Substitutions in a minibinder against the lipoprotein LppI

The starting design was a 63-residue helical minibinder, modelled with its second and third helices lying against strands and loops of LppI, a lipoprotein from Mycobacteriaceae. Every structure and outcome here was computed, and none was confirmed by experiment.

The target sequence, which may be one domain of the protein: MKVPSTGAPISEAIAWIEAGQAADPARYHGVTREDVTTELGDDIAFSAQGGKVSCLTDTKHTGDAMACLVSLTNPSPPPPTAYGEWKGGWVDFDGTNLRVGASRGDPGPFTNGNGPELANGDSLSFGDYRCRADQAGVFCVNYAHQSAIGLSSAGVEPFGCLRSVPPPDGVGAAFSC

The starting binder: VTYFEENYDFFAEVYDRLRAGGASSAEARDYLKAINQALRDADDDDYDFLLRLQKLARDRLRQ

A model of the two together, with the target as the first chain:
């Protein structure tokens, strides 16, 4: 079974993600920065690709969405509507919307640090999501909406019902179901 | 009620001590744990102040 290619059917992306070995979710409820660990309760956080991808949930502030920071090789420049510090590798995904690149005056939910490594070949399930880490990137499905994303230094790739739409102010690229 | 709101007087004292340079490294680490917890449920109105406290505590730890 191979890494989903651009435009692969959602069923192939899901099958690929589910072929990952399930990691223990209990290990992914804390974030660490500068040797201080903060417990997340029911929220999750993980890192992958040696820290090049870092994802978390923050239910209090973003509901059922997940957020990721991706170290992109060629991030999009800030659009004219962006003010403040540009984070080209900021990713917001809630199953029906995918947004890449954001203006952030602060680190947002990442201010307390990053979660533990999810090793290549492993997958992690949380809420309506399952994410698989791989050498090619991190792939996450939202089961409720039958959508998925691929995250790597090369970029962010939509799968399933996600289609390109005009981005809102301060956002680099947007996709919607 | 948020953690910050329940502990407002404590965080005001944390600000005063960190600004004045009176906090030890061990105290700054304990403050940072409380600040990080407060950020998890902070209202928008309190978020920037808590981020300022976080920076001050981290700056002390790096000193």
């Amino acid at each position: 079974m191979k890494v989903p290619s651009t435009g692969a059917p959602i069923s192939e992306a899901i099958a690929w993600i589910e072929a990952g070995q399930a990691a223990d979710p209990a290990r992914y409820h804390g974030v660490t920065r500068e040797d201080v660990t903060t417990e997340l309760g029911d929220d999750i956080a993980f890192s992958a690709q040696g820290g090049k991808v870092s994802c978390l949930t923050d239910t209090k502030h973003t509901g059922d969405a997940m957020a990721c920071l991706v170290s992109l090789t060629n991030p999009s420049p800030p659009p004219p509507t962006a003010y403040g510090e540009w984070k080209g590798g900021w990713v917001d995904f809630d199953g029906t919307n995918l947004r890449v690149g954001a203006s952030r005056g602060d680190p947002g939910p990442f201010t307390n640090g990053n979660g533990p490594e999810l090793a290549n070949g492993d997958s992690l399930s949380f809420g309506d999501y399952r994410c698989r880490a791989d050498q090619a990137g991190v792939f996450c499905v939202n089961y409720a909406h039958q959508s998925a994303i691929g995250l790597s230094s090369a970029g962010v790739e939509p799968f399933g019902c996600l289609r390109s739409v005009p981005p809102p102010d301060g956002v680099g690229a947007a996709f919607s179901c | 009620v948020t953690y910050f709101e329940e502990n407002y007087d404590f965080f005001a004292e944390v600000y005063d001590r960190l600004r004045a340079g009176g906090a030890s490294s061990a105290e700054a680490r304990d403050y940072l744990k409380a600040i990080n917890q407060a950020l998890r449920d902070a209202d928008d109105d309190d978020y920037d102040f808590l981020l300022r406290l976080q920076k001050l505590a981290r700056d002390r730890l790096r000193q």

From helix 2, binder L32 rested on target V36, N36 hydrogen-bonded to target T38 and N112, and R40 lay along target T38 and L40. In the following loop, the backbone of A42 bonded to target H61. From helix 3, Y47, L51 and Q54 met the target loop running from D106 to N112, while R58 and R62 reached toward target R33 and E34. Each candidate was made from the template, meaning the leading design at that point, and compared with it.

Y47F was predicted to make the starting design a much poorer binder. The helix 3 tyrosine had hydrogen-bonded to the backbone of target G108, and with phenylalanine there was no reliable placement of the binder. That suggests the hydroxyl was an important anchor in this design. The substitution was dropped.

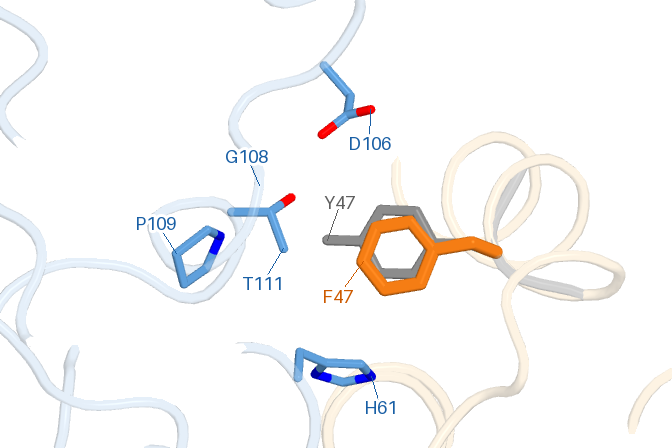
Y47F overlaid on the earlier pose near target H61, D106, G108, P109 and T111, with the old side chain gray, the new one orange and target residues blue. The close-ups each come from a single predicted structure, whose polar contacts are dashed; the text goes by what most predictions agree on, which may be fewer bonds.

L51Y left the binder stronger in the prediction. The helix 3 leucine had rested against target D106 and T111, and tyrosine kept these while reaching P107 as well. Aromatic rings sit well against proline, which probably helped. Binder Y47 also exchanged its bond to target G108 for a hydrogen bond and close contact with H61. This candidate became the template.

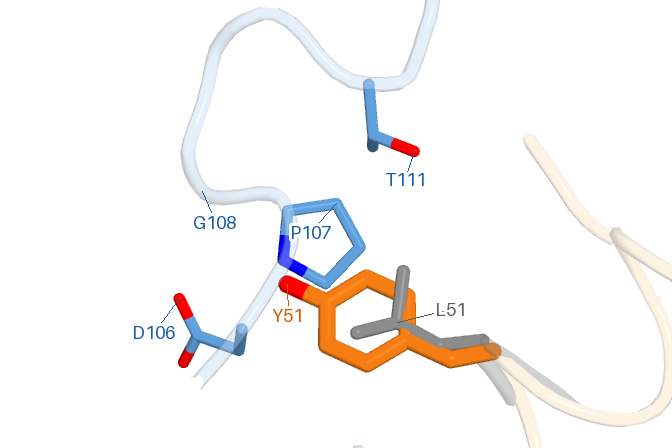
L51Y beside target D106, P107, G108 and T111.

Applied to the new template, N36S was predicted to be very detrimental and was discarded. The helix 2 asparagine had hydrogen-bonded to target T38 and fitted against both T38 and N112. Serine still touched T38 and bonded to N112, but lost the T38 bond and the snug fit against N112, probably because it is too short to span them. Binder R40 also let go of the backbone of target E39.

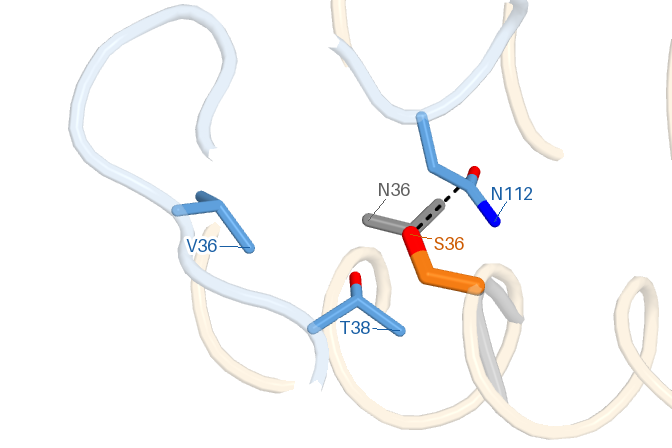
N36S with target V36, T38 and N112.

N36F was a large predicted loss for binding, and it was not kept. The asparagine's contacts with target T38 and N112 gave way to a complex too uncertain to interpret. A bulky ring with no polar groups presumably suited this site poorly. Together with serine, it suggested a need for both the size and the bonding pattern of the amide.

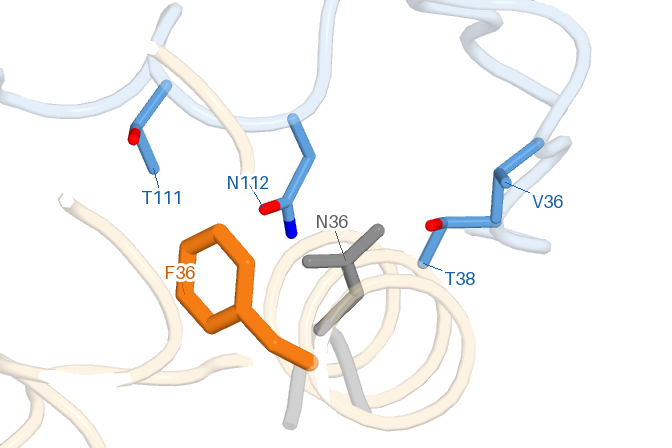
N36F overlaid on the earlier pose, with target V36, T38, T111 and N112.

Predicted affinity after R62Y turned out far lower, so arginine stayed. At the end of helix 3, it had formed a salt bridge with target E34 despite lying near the positive R33. With tyrosine, the binder had no dependable position. The salt bridge was apparently worth more than relief from the neighbouring like charge.

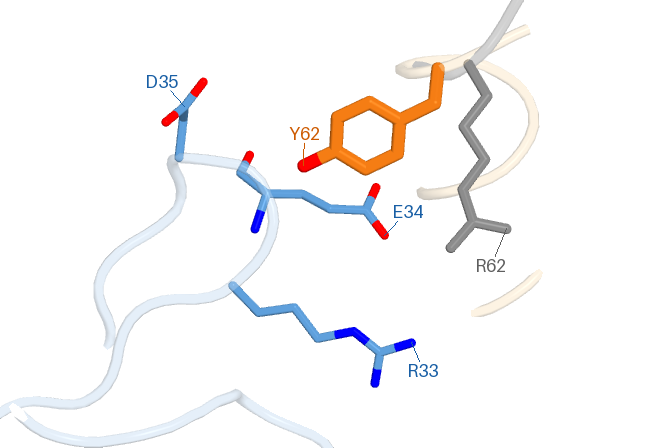
R62Y overlaid on the earlier pose, with target R33, E34 and D35.

With Y51I, the predicted direction of binding was downward, and the template stood. Tyrosine had covered target D106, P107 and T111, whereas isoleucine reached only T111. Binder Y47 also left target H61 and returned to the G108 backbone. A greasy side chain alone seemed insufficient without the breadth of the ring.

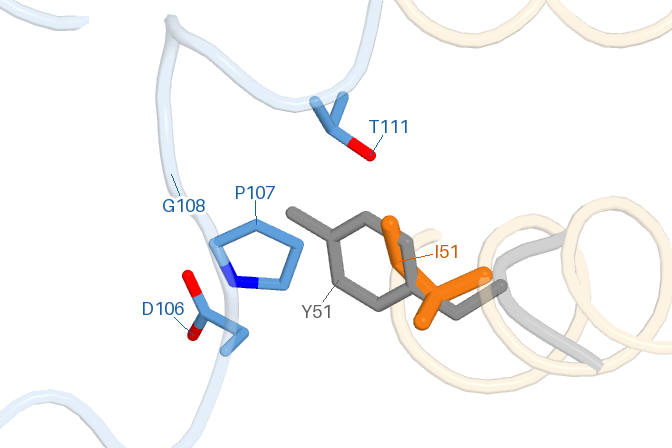
Y51I beside target D106, P107, G108 and T111.

K33R was predicted to leave the binder essentially unchanged and was not adopted. This helix 2 lysine only grazed target V36, and arginine did the same. Exchanging one long, positive side chain for another at the rim offered the target little that was new.

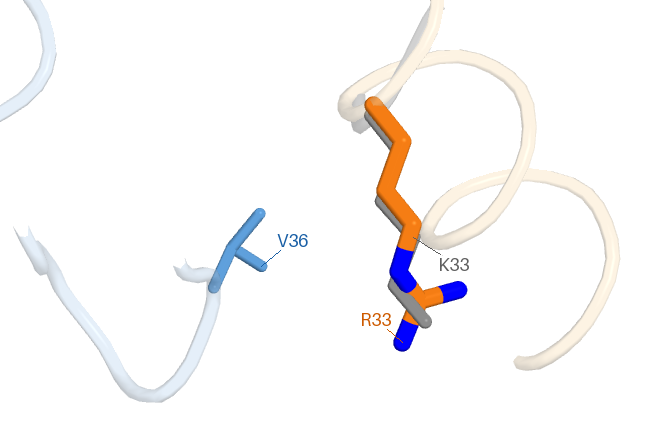
Binder K33R near target V36.

Y51N left a much weaker binder in the prediction and was set aside. Asparagine hydrogen-bonded to target D106, and binder Q54 gained a bond to the backbone of target T111, but the ring's contact with D106, P107 and T111 was gone. The new bonds apparently could not replace that covered surface.

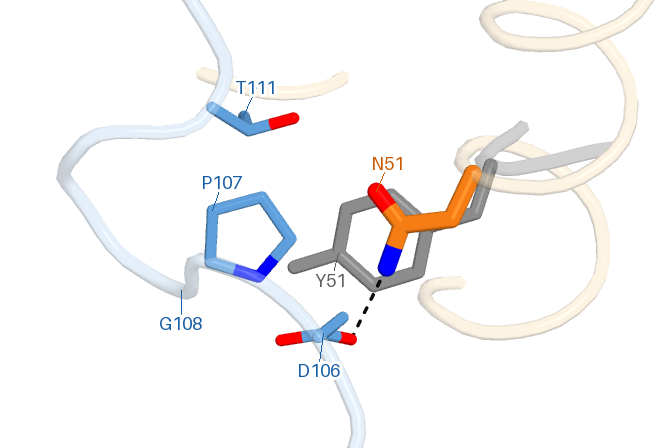
Y51N beside target D106, P107, G108 and T111.

Y51E was predicted to be severely detrimental, so tyrosine remained. Glutamate gave up the ring's contacts and put a negative charge close to target D106, while binder Y47 lost its hold on target H61. Repulsion probably added to the damage, although neutral asparagine had shown that no charge was needed for a large loss.

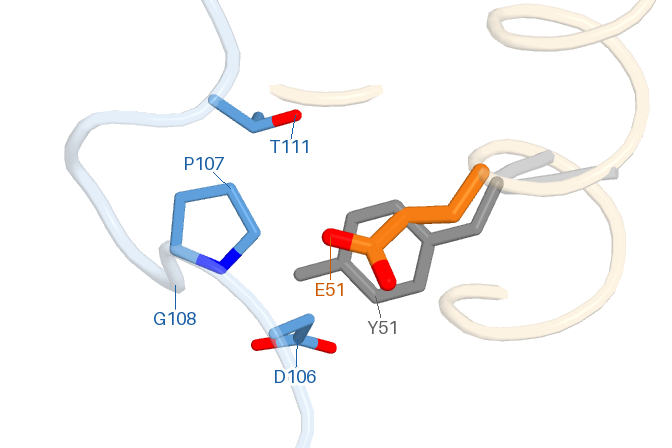
Y51E beside target D106, P107, G108 and T111.

K33I was computed to be roughly binding-neutral, and the template kept its lysine. Isoleucine, like lysine and arginine before it, merely brushed target V36. Neither charge nor shape seemed to matter much at this binder position.

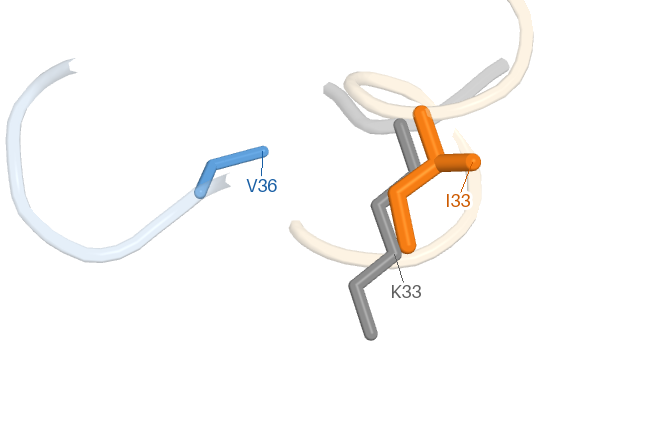
Binder K33I near target V36.

After R29E, predicted affinity fell sharply, and the candidate was dropped. The helix 2 arginine had made only glancing contact with target E34, D35 and V36, yet with glutamate no trustworthy arrangement emerged. Since E34 and D35 are acidic, the reversal probably turned attraction into repulsion, which can act without close contact.

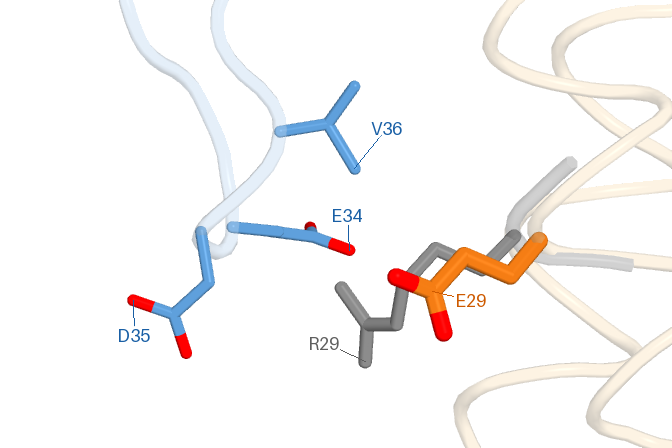
R29E near target E34, D35 and V36.

Y47F, now made alongside Y51, moved predicted binding upward. In this template the tyrosine had hydrogen-bonded to target H61 and leaned against it, and phenylalanine kept the ring contact without the bond. The contacts alone do not explain the gain. The contrast with the starting design may reflect the hydroxyl no longer anchoring to target G108 once Y51 was present. The template became Y47F+L51Y.

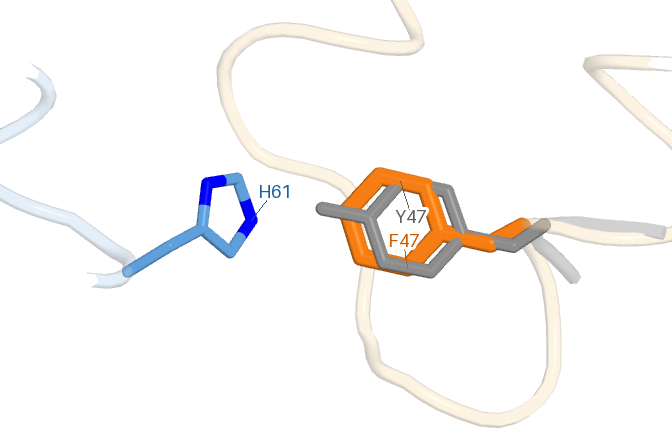
Y47F beside target H61.

Against that template, R40I was predicted to give a poorer binder and was not kept. The helix 2 arginine had lain along target T38 and L40, bonded to the E39 and L40 backbones, and formed a salt bridge with D43. Isoleucine retained only the T38 contact, presumably lacking the reach and polar tip for the rest. Helix 3 changed too: binder F47 moved from target H61 to D106 and G108, binder D48 approached the like-charged D106, and binder R58 lost its bond to the target T111 backbone.

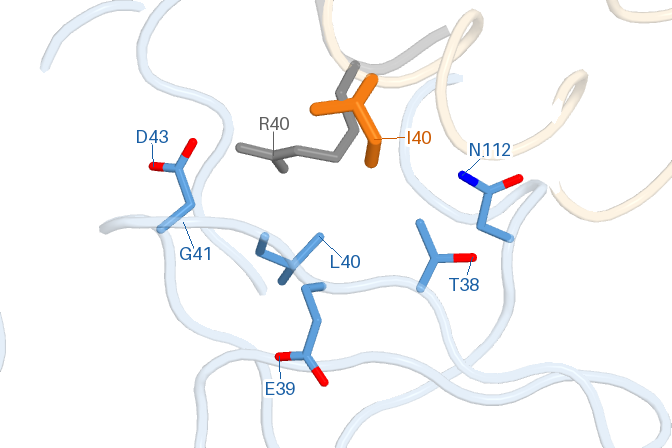
Binder R40I with target T38, E39, L40, G41, D43 and N112.

R29N left the binder far weaker in the prediction, and arginine was retained. Asparagine skimmed target V36 but no longer reached E34 or D35. Further away, binder F47 shifted from target H61 to D106, while binder Q54 and R58 traded their bonds to target T111 for interactions with R33 and E34, respectively. With both neutral and acidic replacements faring badly, the long, positive side chain itself seemed to matter.

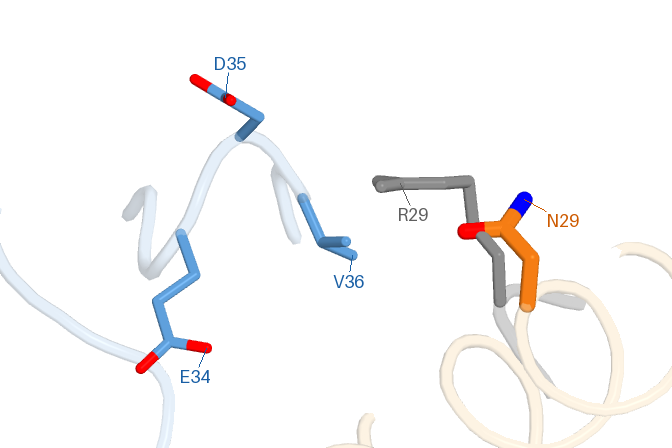
R29N near target E34, D35 and V36.

A42K was predicted to be strongly detrimental and was discarded. In the binder's loop, lysine kept alanine's backbone bond to target H61 and added a side-chain bond to it. However, binder R40 came off target T38, F47 moved from target H61 to D106, and Q54 switched from the side chain of target T111 to its backbone. The larger residue may have unsettled its neighbours, though these shifts do not clearly account for so large a loss.

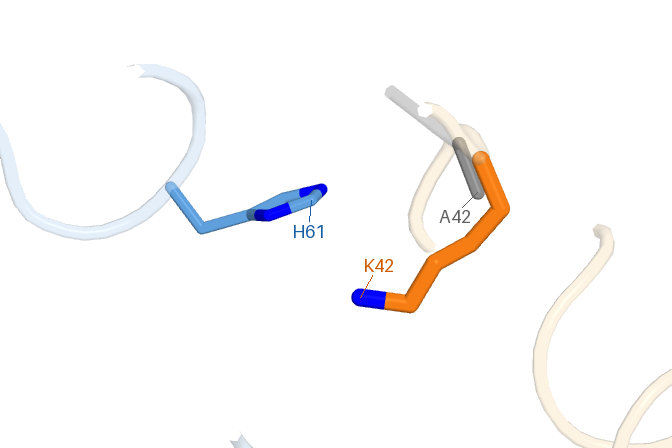
A42K beside target H61.

R58Y was a predicted gain for binding. The helix 3 arginine had bonded to the backbone of target T111 but sat against the like-charged R33. Tyrosine lay against target R33 and E34 and bonded to the R33 backbone, plausibly replacing repulsion with a favourable pairing of ring and cation. Binder Q54 gained a bond to target R33, F47 moved from target H61 to D106 and G108, and Y51 lost touch with target T111. The template became Y47F+L51Y+R58Y.

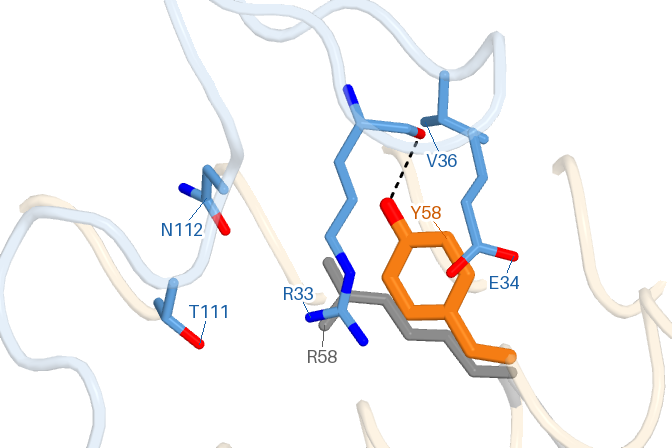
R58Y with target R33, E34, V36, T111 and N112.

Predicted affinity after K55E was about the same, and the substitution was not carried forward. Neither lysine nor glutamate at this helix 3 position made lasting contact with the target, which probably explains why a charge reversal was tolerated. Binder F47 picked up contact with target T111, to no evident benefit.

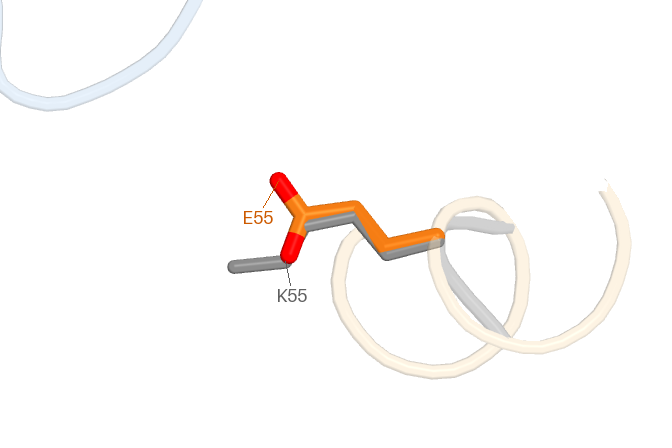
K55E, with no target residue close enough to be drawn.

Q54M sent predicted binding steeply downward, and the template stood. From helix 3, glutamine had hydrogen-bonded to target R33, T111 and N112, including the T111 backbone. With methionine, the binder could not be placed with any certainty. Methionine is similar in size but has no amide, so the loss of that polar network is the likely cause.

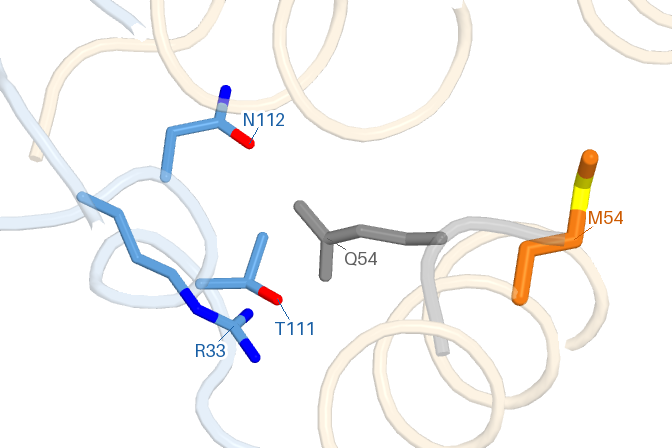
Q54M overlaid on the earlier pose, with target R33, T111 and N112.

The best design overall was Y47F+L51Y+R58Y, with a confidently modelled interface and predicted binding far better than that of the starting design.

Its sequence: VTYFEENYDFFAEVYDRLRAGGASSAEARDYLKAINQALRDADDDDFDFLYRLQKLAYDRLRQ

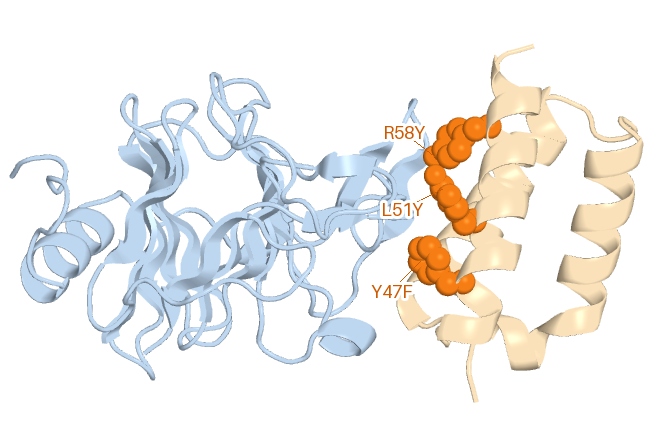
The whole final complex, with the target pale blue, the binder pale orange and the side chains that differ from the start as orange spheres.

For this target, the predictions favour a polar centre flanked by aromatic rings. Binder N36 and Q54 supplied amides to the patch formed by target T38, T111, N112 and R33. On one side, tyrosine at binder position 51 covered target D106 and P107, with phenylalanine at 47 against D106 and G108, although that phenylalanine was favoured only with Y51 in place. On the other, tyrosine at 58 suited target R33 better than arginine did.

The predictions also favour arginines facing the target's acidic groups: binder R40 at D43, R62 at E34, and R29 near E34 and D35, where it bonded to the D35 backbone in the final model. Alanine was preferred to lysine at binder position 42, beside target H61. Binder L32 and D41 touched target V36 and K60, respectively, but were never varied, while positions 33 and 55 tolerated the changes tried. The predictions argue against removing the central amides or those arginines, putting smaller side chains at 51, and placing acidic residues beside target E34, D35 or D106.